The surface this binder covers is a mostly helical face of a hemerythrin-like metal-binding protein from Burkholderiales. A tryptophan and several aliphatic side chains give it a nonpolar patch, bordered by histidines, acidic residues and arginines. The binder is a minibinder of 82 residues. Every structure and outcome described here is computed, and none comes from a binding experiment.

Target sequence: MSHDLDAFMRRHEHLTGDARIDTLHEEFYALLQALREAPREQAADALLALITHTREHFAHEDDEMTSGNYPIRECHIDEHAEVMTSLVQVHERLCQDDHSALPRLVQALEDWFPGHVQHLDSALAQWLVKRRHNAQPIMLRRHAASPG

Starting binder: MRLRLRGMTDEEIRRAERFHGGSRYALLVARLMAVVLDDITDDEIADALGYDPDEPDPDPQYARQFRGSRALVERARARRAR

Predicted complex (target, then binder):
């Protein structure tokens, strides 16, 4: 059988039904593949690209969880912060020409991502979809958090 | 909105909480948190999480992630001080 992450993406198991979240996850996968395949001289830039994308990715989800008062937002947001910490720490080492943690980071991300997407982000996406069908979008209403 | 969302949200939350607290997922998160610790072993990660590979998976209702990350950092510090 193929690698867990590659098969997960190929079988479309990552699709949550929220278009923005699904796009962010496909872009994360592409950037992670680019990092895995990057030549030594390009590794720091490839990781920086992943960091930049992941910061935007997590910020979007964190904002949705916070503004919507998502019940398990704290554990989900804390995990996002821990992931960002690991990415930044490895990038700092790459900038010092220390590549020893990079293979561990790539493998750890590949092992972690399917479960995070399938179970944590999918639950968030389902919750957001239900809110959109029962209420006007926050961006299109004066304040969608207004109680009904 | 109240009645429609309550039932489905509760089920989604319970599933996510059960997965988040599962020992397999907690191990993956701990490995990710420990990537900059050059000497840490899978056994040390499992021990920090309270995971005993010879026992059944612990109750997934417990959030072990934060304890594991802290314990891993403290263990790495102790090894460096030797």
């Amino acid at each position: 059988m193929s690698h867990d992450l590659d098969a997960f993406m190929r079988r479309h198991e990552h699709l949550t039904g929220d278009a923005r979240i699904d796009t962010l996850h496909e872009e994360f996968y592409a950037l992670l593949q680019a990092l895995r395949e990057a030549p030594r001289e390009q590794a720091a830039d490839a990781l920086l690209a992943l960091i930049t994308h992941t910061r935007e990715h997590f910020a979007h989800e964190d904002d949705e969880m916070t503004s919507g008062n998502y019940p398990i937002r704290e554990c989900h947001i804390d995990e996002h912060a821990e992931v960002m910490t690991s990415l930044v720490q490895v990038h700092e080492r790459l900038c010092q020409d220390d590549h020893s943690a990079l293979p561990r980071l790539v493998q750890a991300l590949e092992d972690w991502f399917p479960g995070h997407v399938q179970h944590l982000d999918s639950a968030l996406a389902q919750w957001l979809v239900k809110r959109r069908h029962n209420a006007q979008p926050i961006m299109l209403r004066r304040h969608a958090a207004s109680p009904g | 909105m109240r009645l429609r969302l309550r039932g489905m949200t509760d089920e989604e939350i319970r599933r996510a909480e059960r997965f988040h607290g599962g020992s397999r997922y907690a191990l993956l998160v701990a490995r990710l948190m420990a990537v900059v610790l050059d000497d840490i072993t899978d056994d040390e990660i499992a021990d920090a999480l309270g995971y005993d590979p010879d026992e059944p998976d612990p109750d997934p209702q417990y959030a072990r992630q934060f304890r594991g990350s802290r314990a891993l950092v403290e263990r790495a510090r102790a090894r460096r001080a030797r």

The starting design meets the target through its helix 2 and the loop that follows. Binder Tyr25 and Leu32 both lie against target Trp112, while the loop reaches target Arg93 and Arg104. Each variant carries mutations in the binder and is compared with the incumbent, the best design so far.

## Variant 1: D59A+P60E

Binder Asp59 and Pro60 sit in helix 4, and neither keeps a contact with the target. Replacing them is predicted to be advantageous, and the variant becomes the incumbent.

The new residues make no lasting contact either, but the binder shifts. Its Val29 now meets target Glu79, its Val36 target Val90, and its Tyr62 target Cys75. The benefit seems indirect: removing a proline may alter how helix 4 settles, though the two mutations cannot be separated.

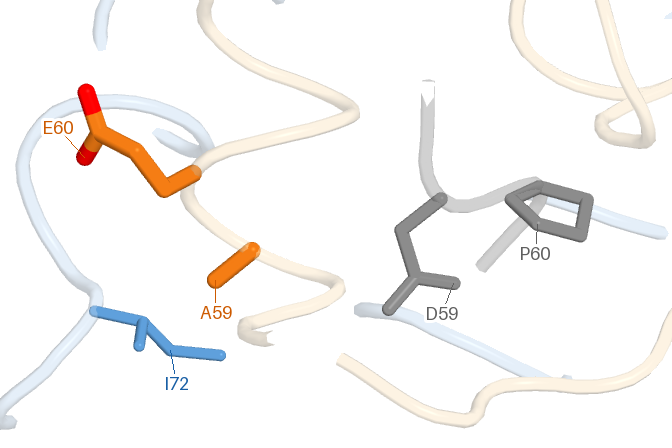
D59A+P60E near target Ile72, with the old binder laid onto the new pose, old side chains in gray, new ones in orange and the target in blue. These views use one predicted model apiece and draw its polar contacts as dashes; the text goes by what most predictions agree on, which may be fewer bonds.

## Variant 2: G21E

Binder Gly21, in helix 2, has no regular partner on the target. With glutamate here the design ranks higher, and the mutation is kept.

Glu21 finds no consistent partner either. The pose moves again, and binder Arg70 loses a salt bridge to target Glu82, so the contacts do not explain the gain. One possibility is a steadier helix, since glycine is flexible and a poor helix former.

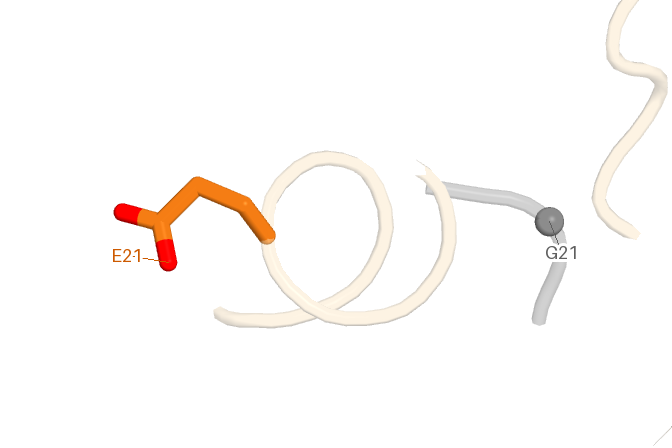
G21E, with the old binder laid onto the new pose and no target residue near enough to draw.

## Variant 3: L28F+R70Y

Binder Leu28, in helix 2, rests against target Asp111. Binder Arg70, in helix 4, forms a salt bridge with target Asp78 and touches target Glu82. The result is a large predicted loss, and the incumbent stays.

Phe28 still meets target Asp111, but Tyr70 disengages. As the pose shifts, binder Tyr62 loses its hydrogen bond to target Glu79, and binder Phe66 leaves target Asp78. Removing a positive charge from this acidic stretch is a plausible cause, although the bulkier Phe28 may contribute.

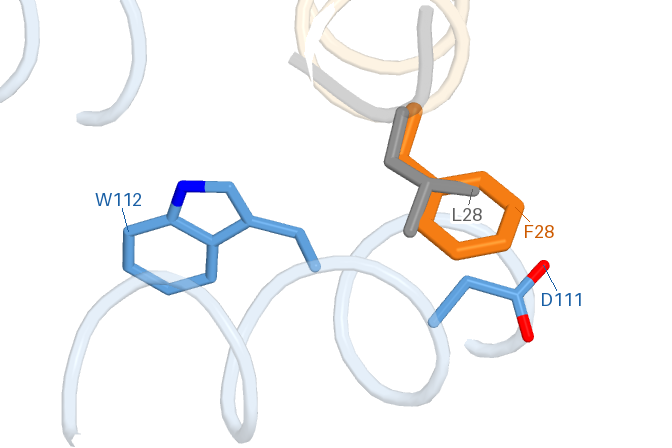
L28F beside target Asp111 and Trp112.

## Variant 4: Y25Q

Binder Tyr25, in helix 2, hydrogen-bonds to target Glu79, Trp112 and His116, and also lies against target Gly115, His119 and Leu120. Glutamine is expected to reduce affinity sharply, so tyrosine is retained.

Gln25 manages only a hydrogen bond to the backbone of target Trp112 and contact with target Gly115. Because the mutation comes alone, the loss belongs to this position. Glutamine can form hydrogen bonds, but probably cannot replace a broad ring that fills the site while presenting a hydroxyl.

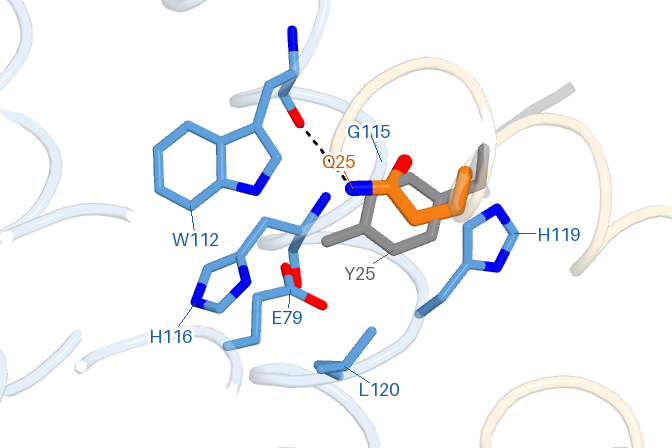
Y25Q among target Glu79, Trp112, Gly115, His116, His119 and Leu120.

## Variant 5: L28Q+V36S+A59E+R77K

Binder Leu28 touches target Asp111, and the loop's Val36 lies against target Gln89, Val90 and Arg93. In binder helix 4, Ala59 grazes target Ile72 and Arg77 pairs with target Glu82. The set is predicted to be tolerated, with no clear gain, and is not carried forward.

Gln28 adds a hydrogen bond to the backbone of target Asp111, Ser36 makes one to target Gln89, and Glu59 rests on target Ile72. Lys77 gives up the salt bridge to target Glu82, which binder Arg70 takes over. New polar contacts may roughly repay what is lost.

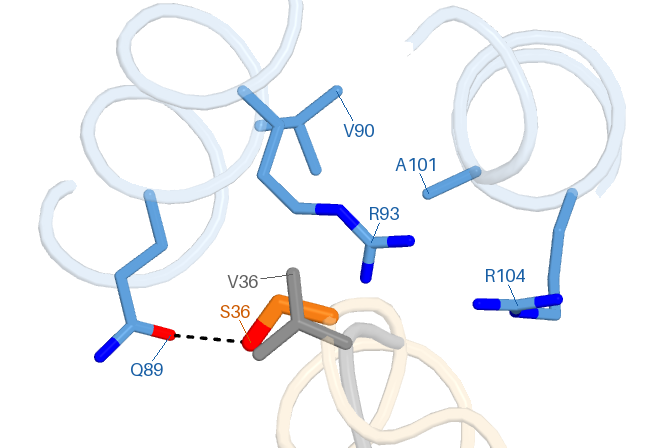
V36S with target Gln89, Val90, Arg93, Ala101 and Arg104.

## Variant 6: V29T+V36I+A59L+R70A

Binder Val29, in helix 2, contacts target Glu79. Binder Val36 lies by target Gln89, Val90 and Arg93, binder Ala59 brushes target Ile72, and binder Arg70 pairs with target Asp78. This variant underperforms badly in silico and is dropped.

Thr29 also reaches target Trp112, and Leu59 settles on target Ile72. Ile36 keeps its neighbors but loses the backbone hydrogen bond to target Arg93, while Ala70 makes no lasting contact. The missing arginine is again a suspect, though any of the four could matter.

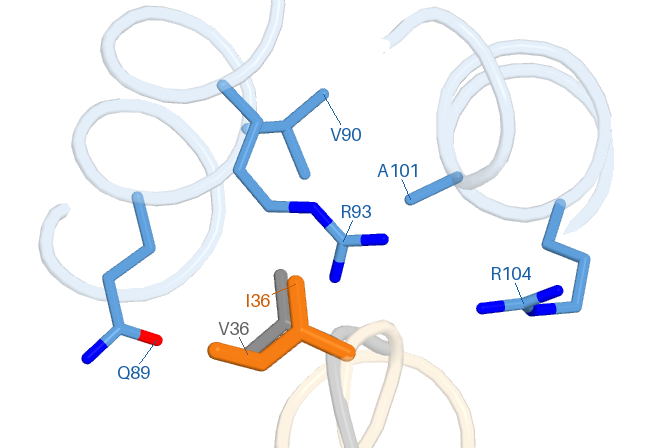
V36I with target Gln89, Val90, Arg93, Ala101 and Arg104.

## Variant 7: G22L+A26S+L28H+A34S

All four positions lie in binder helix 2, and only Leu28 has a regular partner, target Asp111. The combination is expected to enhance affinity and becomes the incumbent.

Leu22 now lies against target His119, and His28 touches both target Asp111 and Trp112. Neither serine engages the target. Binder Tyr62 gains a hydrogen bond to the backbone of target Cys75 and contact with target Leu120. Wider coverage of the target's aromatic rings and the removal of another helical glycine may both help, but no single mutation can be credited.

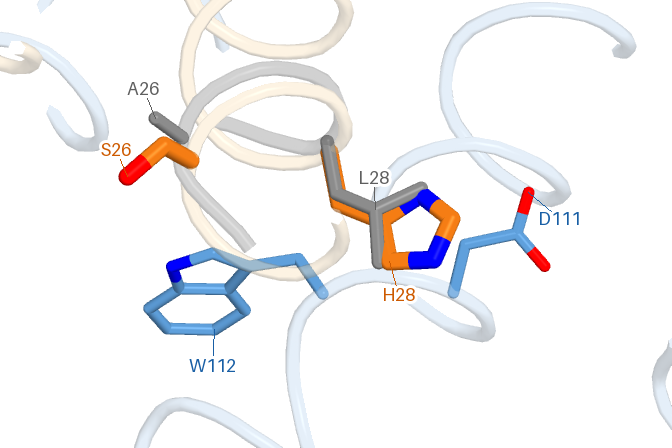
L28H+A26S with target Asp111 and Trp112.

## Variant 8: V29I+A59I

Binder Val29 sits against target Glu79, and binder Ala59 just reaches target Ile72. With isoleucine at both positions the design ranks lower, so neither is adopted.

Ile29 adds contact with target Trp112 and Ile59 leans on target Ile72, yet binder Tyr62 loses its hydrogen bond to the backbone of target Cys75. The extra bulk may disturb the fit nearby. More contact need not make a better interface.

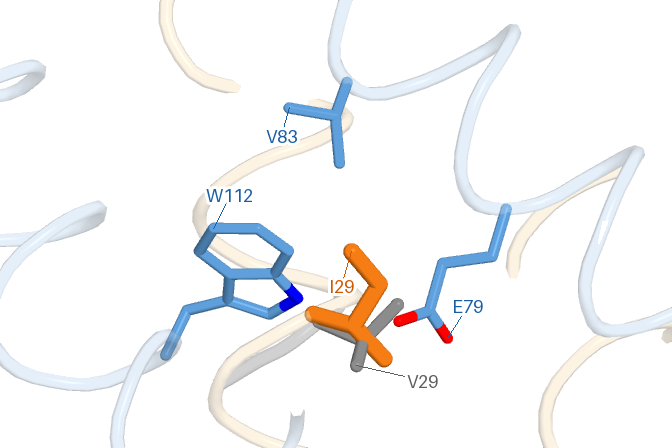
V29I beside target Glu79, Val83 and Trp112.

## Variant 9: D38N

Asp38, in the binder's loop, forms a salt bridge with target Arg104. Its neutral counterpart ranks about the same, and the incumbent keeps aspartate.

Asn38 hydrogen-bonds to the same arginine. This suggests that a polar partner of the right size is enough here, even without a charge.

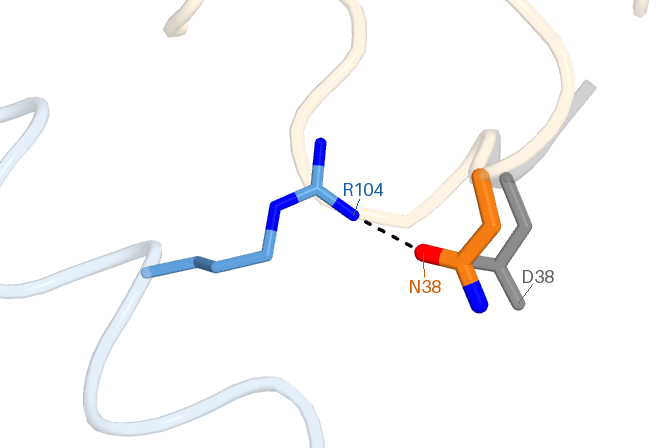
D38N next to target Arg104.

## Variant 10: H28N+L32A+M33L+V35F

In binder helix 2, His28 meets target Asp111 and Trp112, Met33 meets target Glu82, and Leu32 nestles among target Val83, Ala108, Leu109 and Trp112. The loop's Val35 contacts target Ser86, Arg104 and Leu105. Together the mutations are predicted to be severely damaging, and they are discarded.

The binder can no longer be placed reliably, so new contacts cannot be read. Alanine might leave the nonpolar patch underfilled, and phenylalanine might crowd the space that valine occupied.

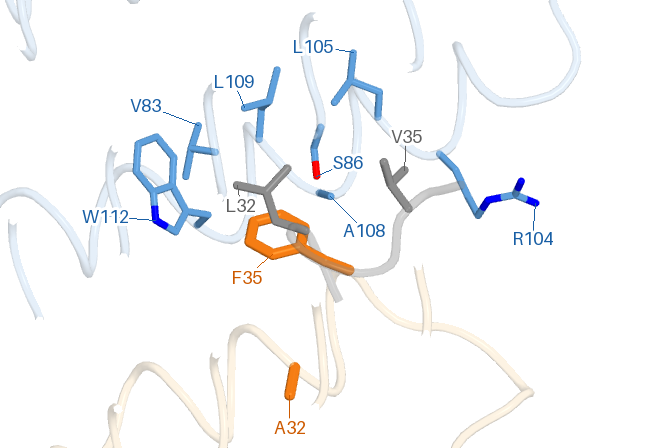
V35F+L32A laid onto the earlier design's pose, with target Val83, Ser86, Arg104, Leu105, Ala108, Leu109 and Trp112.

## Variant 11: A59L+F66R

In binder helix 4, Ala59 skims target Ile72, while Phe66 spreads across target Cys75, Asp78, Glu79 and Glu82. The variant ranks far lower, leaving the incumbent in place.

Arg66 forms salt bridges with target Glu79 and Glu82, but binder Arg77 loses its own to the latter, and Leu59 holds no contact. Binder Tyr62 also loses its hydrogen bond to target Cys75. Although this stretch is acidic, a ring's packing may be worth more at position 66 than added charge. A role for Leu59 cannot be excluded.

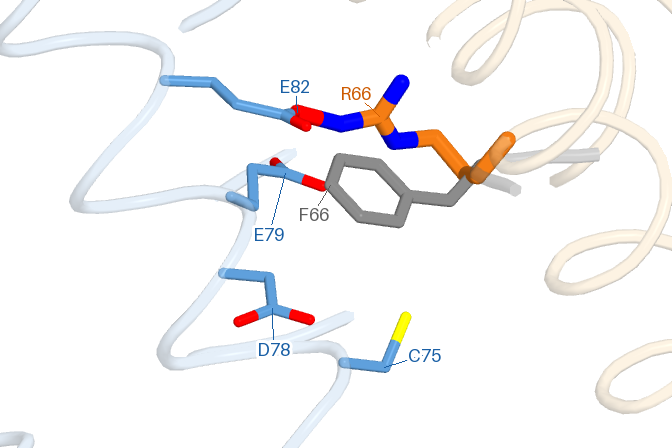
F66R facing target Cys75, Asp78, Glu79 and Glu82.

## Variant 12: H28N+M33L+F66V+R70Y

Binder His28 touches target Asp111 and Trp112, and binder Met33 touches target Glu82. Binder Phe66 covers the acidic stretch, where binder Arg70 pairs with target Asp78. A heavy predicted loss follows, and nothing is kept.

Asn28 hydrogen-bonds to the backbone of target Asp111 but leaves target Trp112, and Leu33 still meets target Glu82. Val66 and Tyr70 both lose hold of the target. A weakened helix 4 contact is a likely explanation, consistent with earlier variants at these two positions.

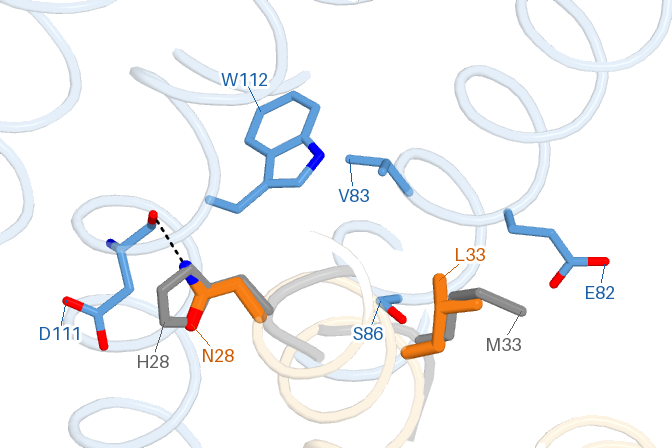
H28N+M33L with target Glu82, Val83, Ser86, Asp111 and Trp112.

## Variant 13: V29Y

Binder Val29, which rests on target Glu79, is now changed alone. Tyrosine is predicted to be highly damaging, and valine stays.

Tyr29 reaches target Glu79 and Trp112, but its neighbors suffer. Binder Tyr25 loses its hydrogen bond to target His116 and its contact with target Leu120, and binder Leu22 parts from target His119. The large ring probably pushes them out of position.

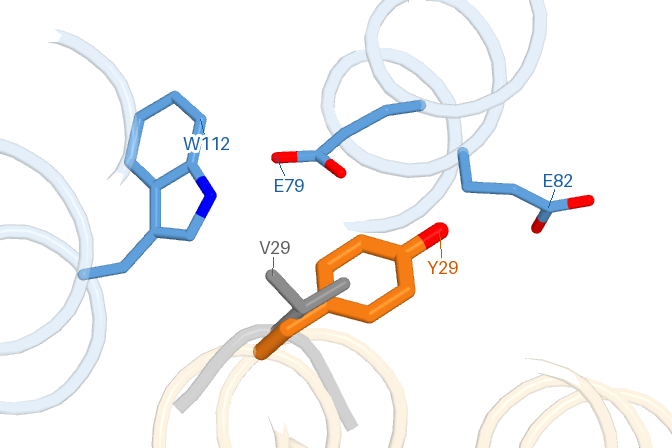
V29Y beside target Glu79, Glu82 and Trp112.

## Variant 14: V36K+D38Q

In the binder's loop, Val36 lies against target Gln89 and Arg93, and Asp38 pairs with target Arg104. These mutations are expected to reduce affinity greatly and are set aside.

No trustworthy arrangement of the complex emerges. Adding a positive charge and removing a negative one beside two target arginines may cause repulsion. Since Ser36 and Asn38 each appear in a tolerated variant, lysine is the likelier cause, though it is not tested alone.

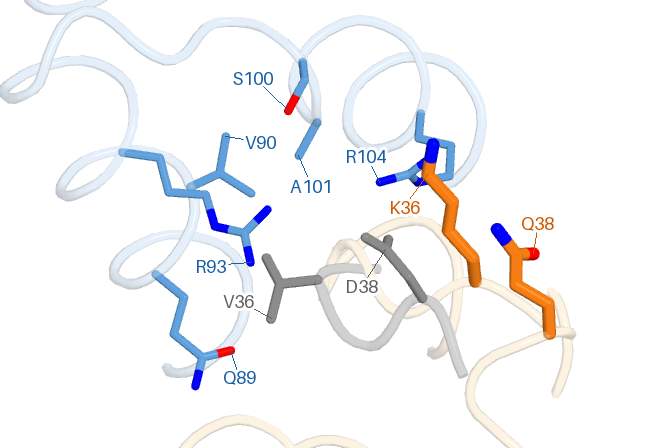
V36K+D38Q laid onto the earlier design's pose, near target Gln89, Val90, Arg93 and Arg104.

## Variant 15: L32K+R77P

Binder Leu32 occupies the nonpolar patch beside target Trp112, and binder Arg77 forms a salt bridge with target Glu82. The incumbent outperforms this variant by a wide margin in silico and is retained.

The binder's position is too uncertain to assign contacts. Either mutation could be responsible: lysine brings a charge into nonpolar surroundings, while proline cannot form the salt bridge and tends to break helices.

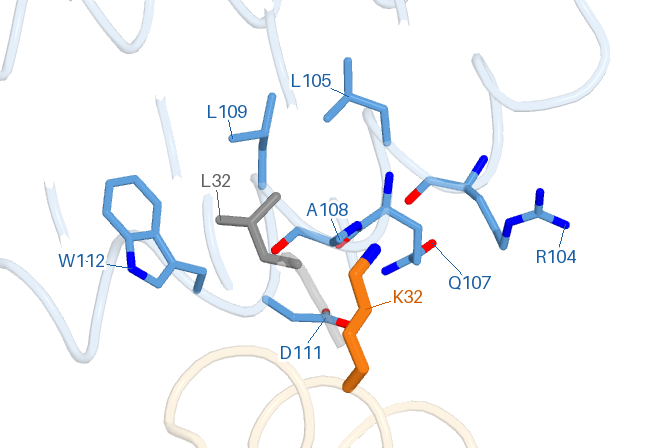
L32K laid onto the earlier design's pose, near target Leu105, Ala108, Leu109 and Trp112.

## Variant 16: E21I+M33Y

In the incumbent, binder Glu21 touches target His119 and binder Met33 touches target Glu82. The pair of mutations ranks much lower and is not adopted.

Ile21 only grazes target His119, while Tyr33 stays on target Glu82. Other helix 2 contacts lapse: binder Tyr25 with target Leu120, binder His28 with target Trp112, and binder Val29 with target Glu79. A rigid ring replacing flexible methionine, or a branched side chain at position 21, may unsettle the helix.

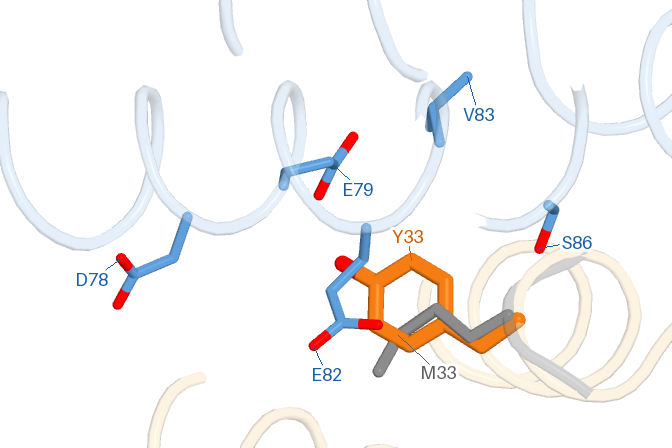
M33Y with target Asp78, Glu79, Glu82, Val83 and Ser86.

## What the predictions favor

The best design is variant 7, which carries G21E+G22L+A26S+L28H+A34S+D59A+P60E. It ranks far higher than the start, and its interface is predicted with confidence.

Final binder: MRLRLRGMTDEEIRRAERFHELSRYSLHVARLMSVVLDDITDDEIADALGYDPDEPDPAEQYARQFRGSRALVERARARRAR

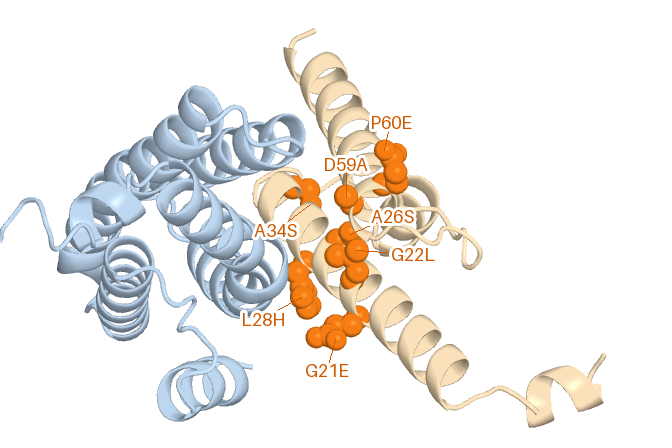
The whole final complex, with the target in pale blue, the binder in pale orange and side chains that differ from the start as orange spheres.

On binder helix 2, the predictions favor tyrosine at position 25, packing and hydrogen-bonding around target Trp112 and His116, with a compact valine at 29. Single mutations support both choices, as well as glutamate over glycine at 21. Combined mutations suggest leucine at 32 for the nonpolar patch, methionine at 33, and leucine at 22 and histidine at 28 against the target's rings.

On binder helix 4, the favored match to the target's acidic stretch is aromatic side chains at 62 and 66 with arginine at 70, though none is tested alone. In the binder's loop, valine at 35 supplies packing, valine or serine appears acceptable at 36, and aspartate or asparagine serves at 38.

The changes to avoid, as modelled, are removing the ring at binder position 25 or 66, adding bulk at 29, shrinking or charging 32, giving up the arginine at 70, and bringing positive charge toward target Arg93 and Arg104.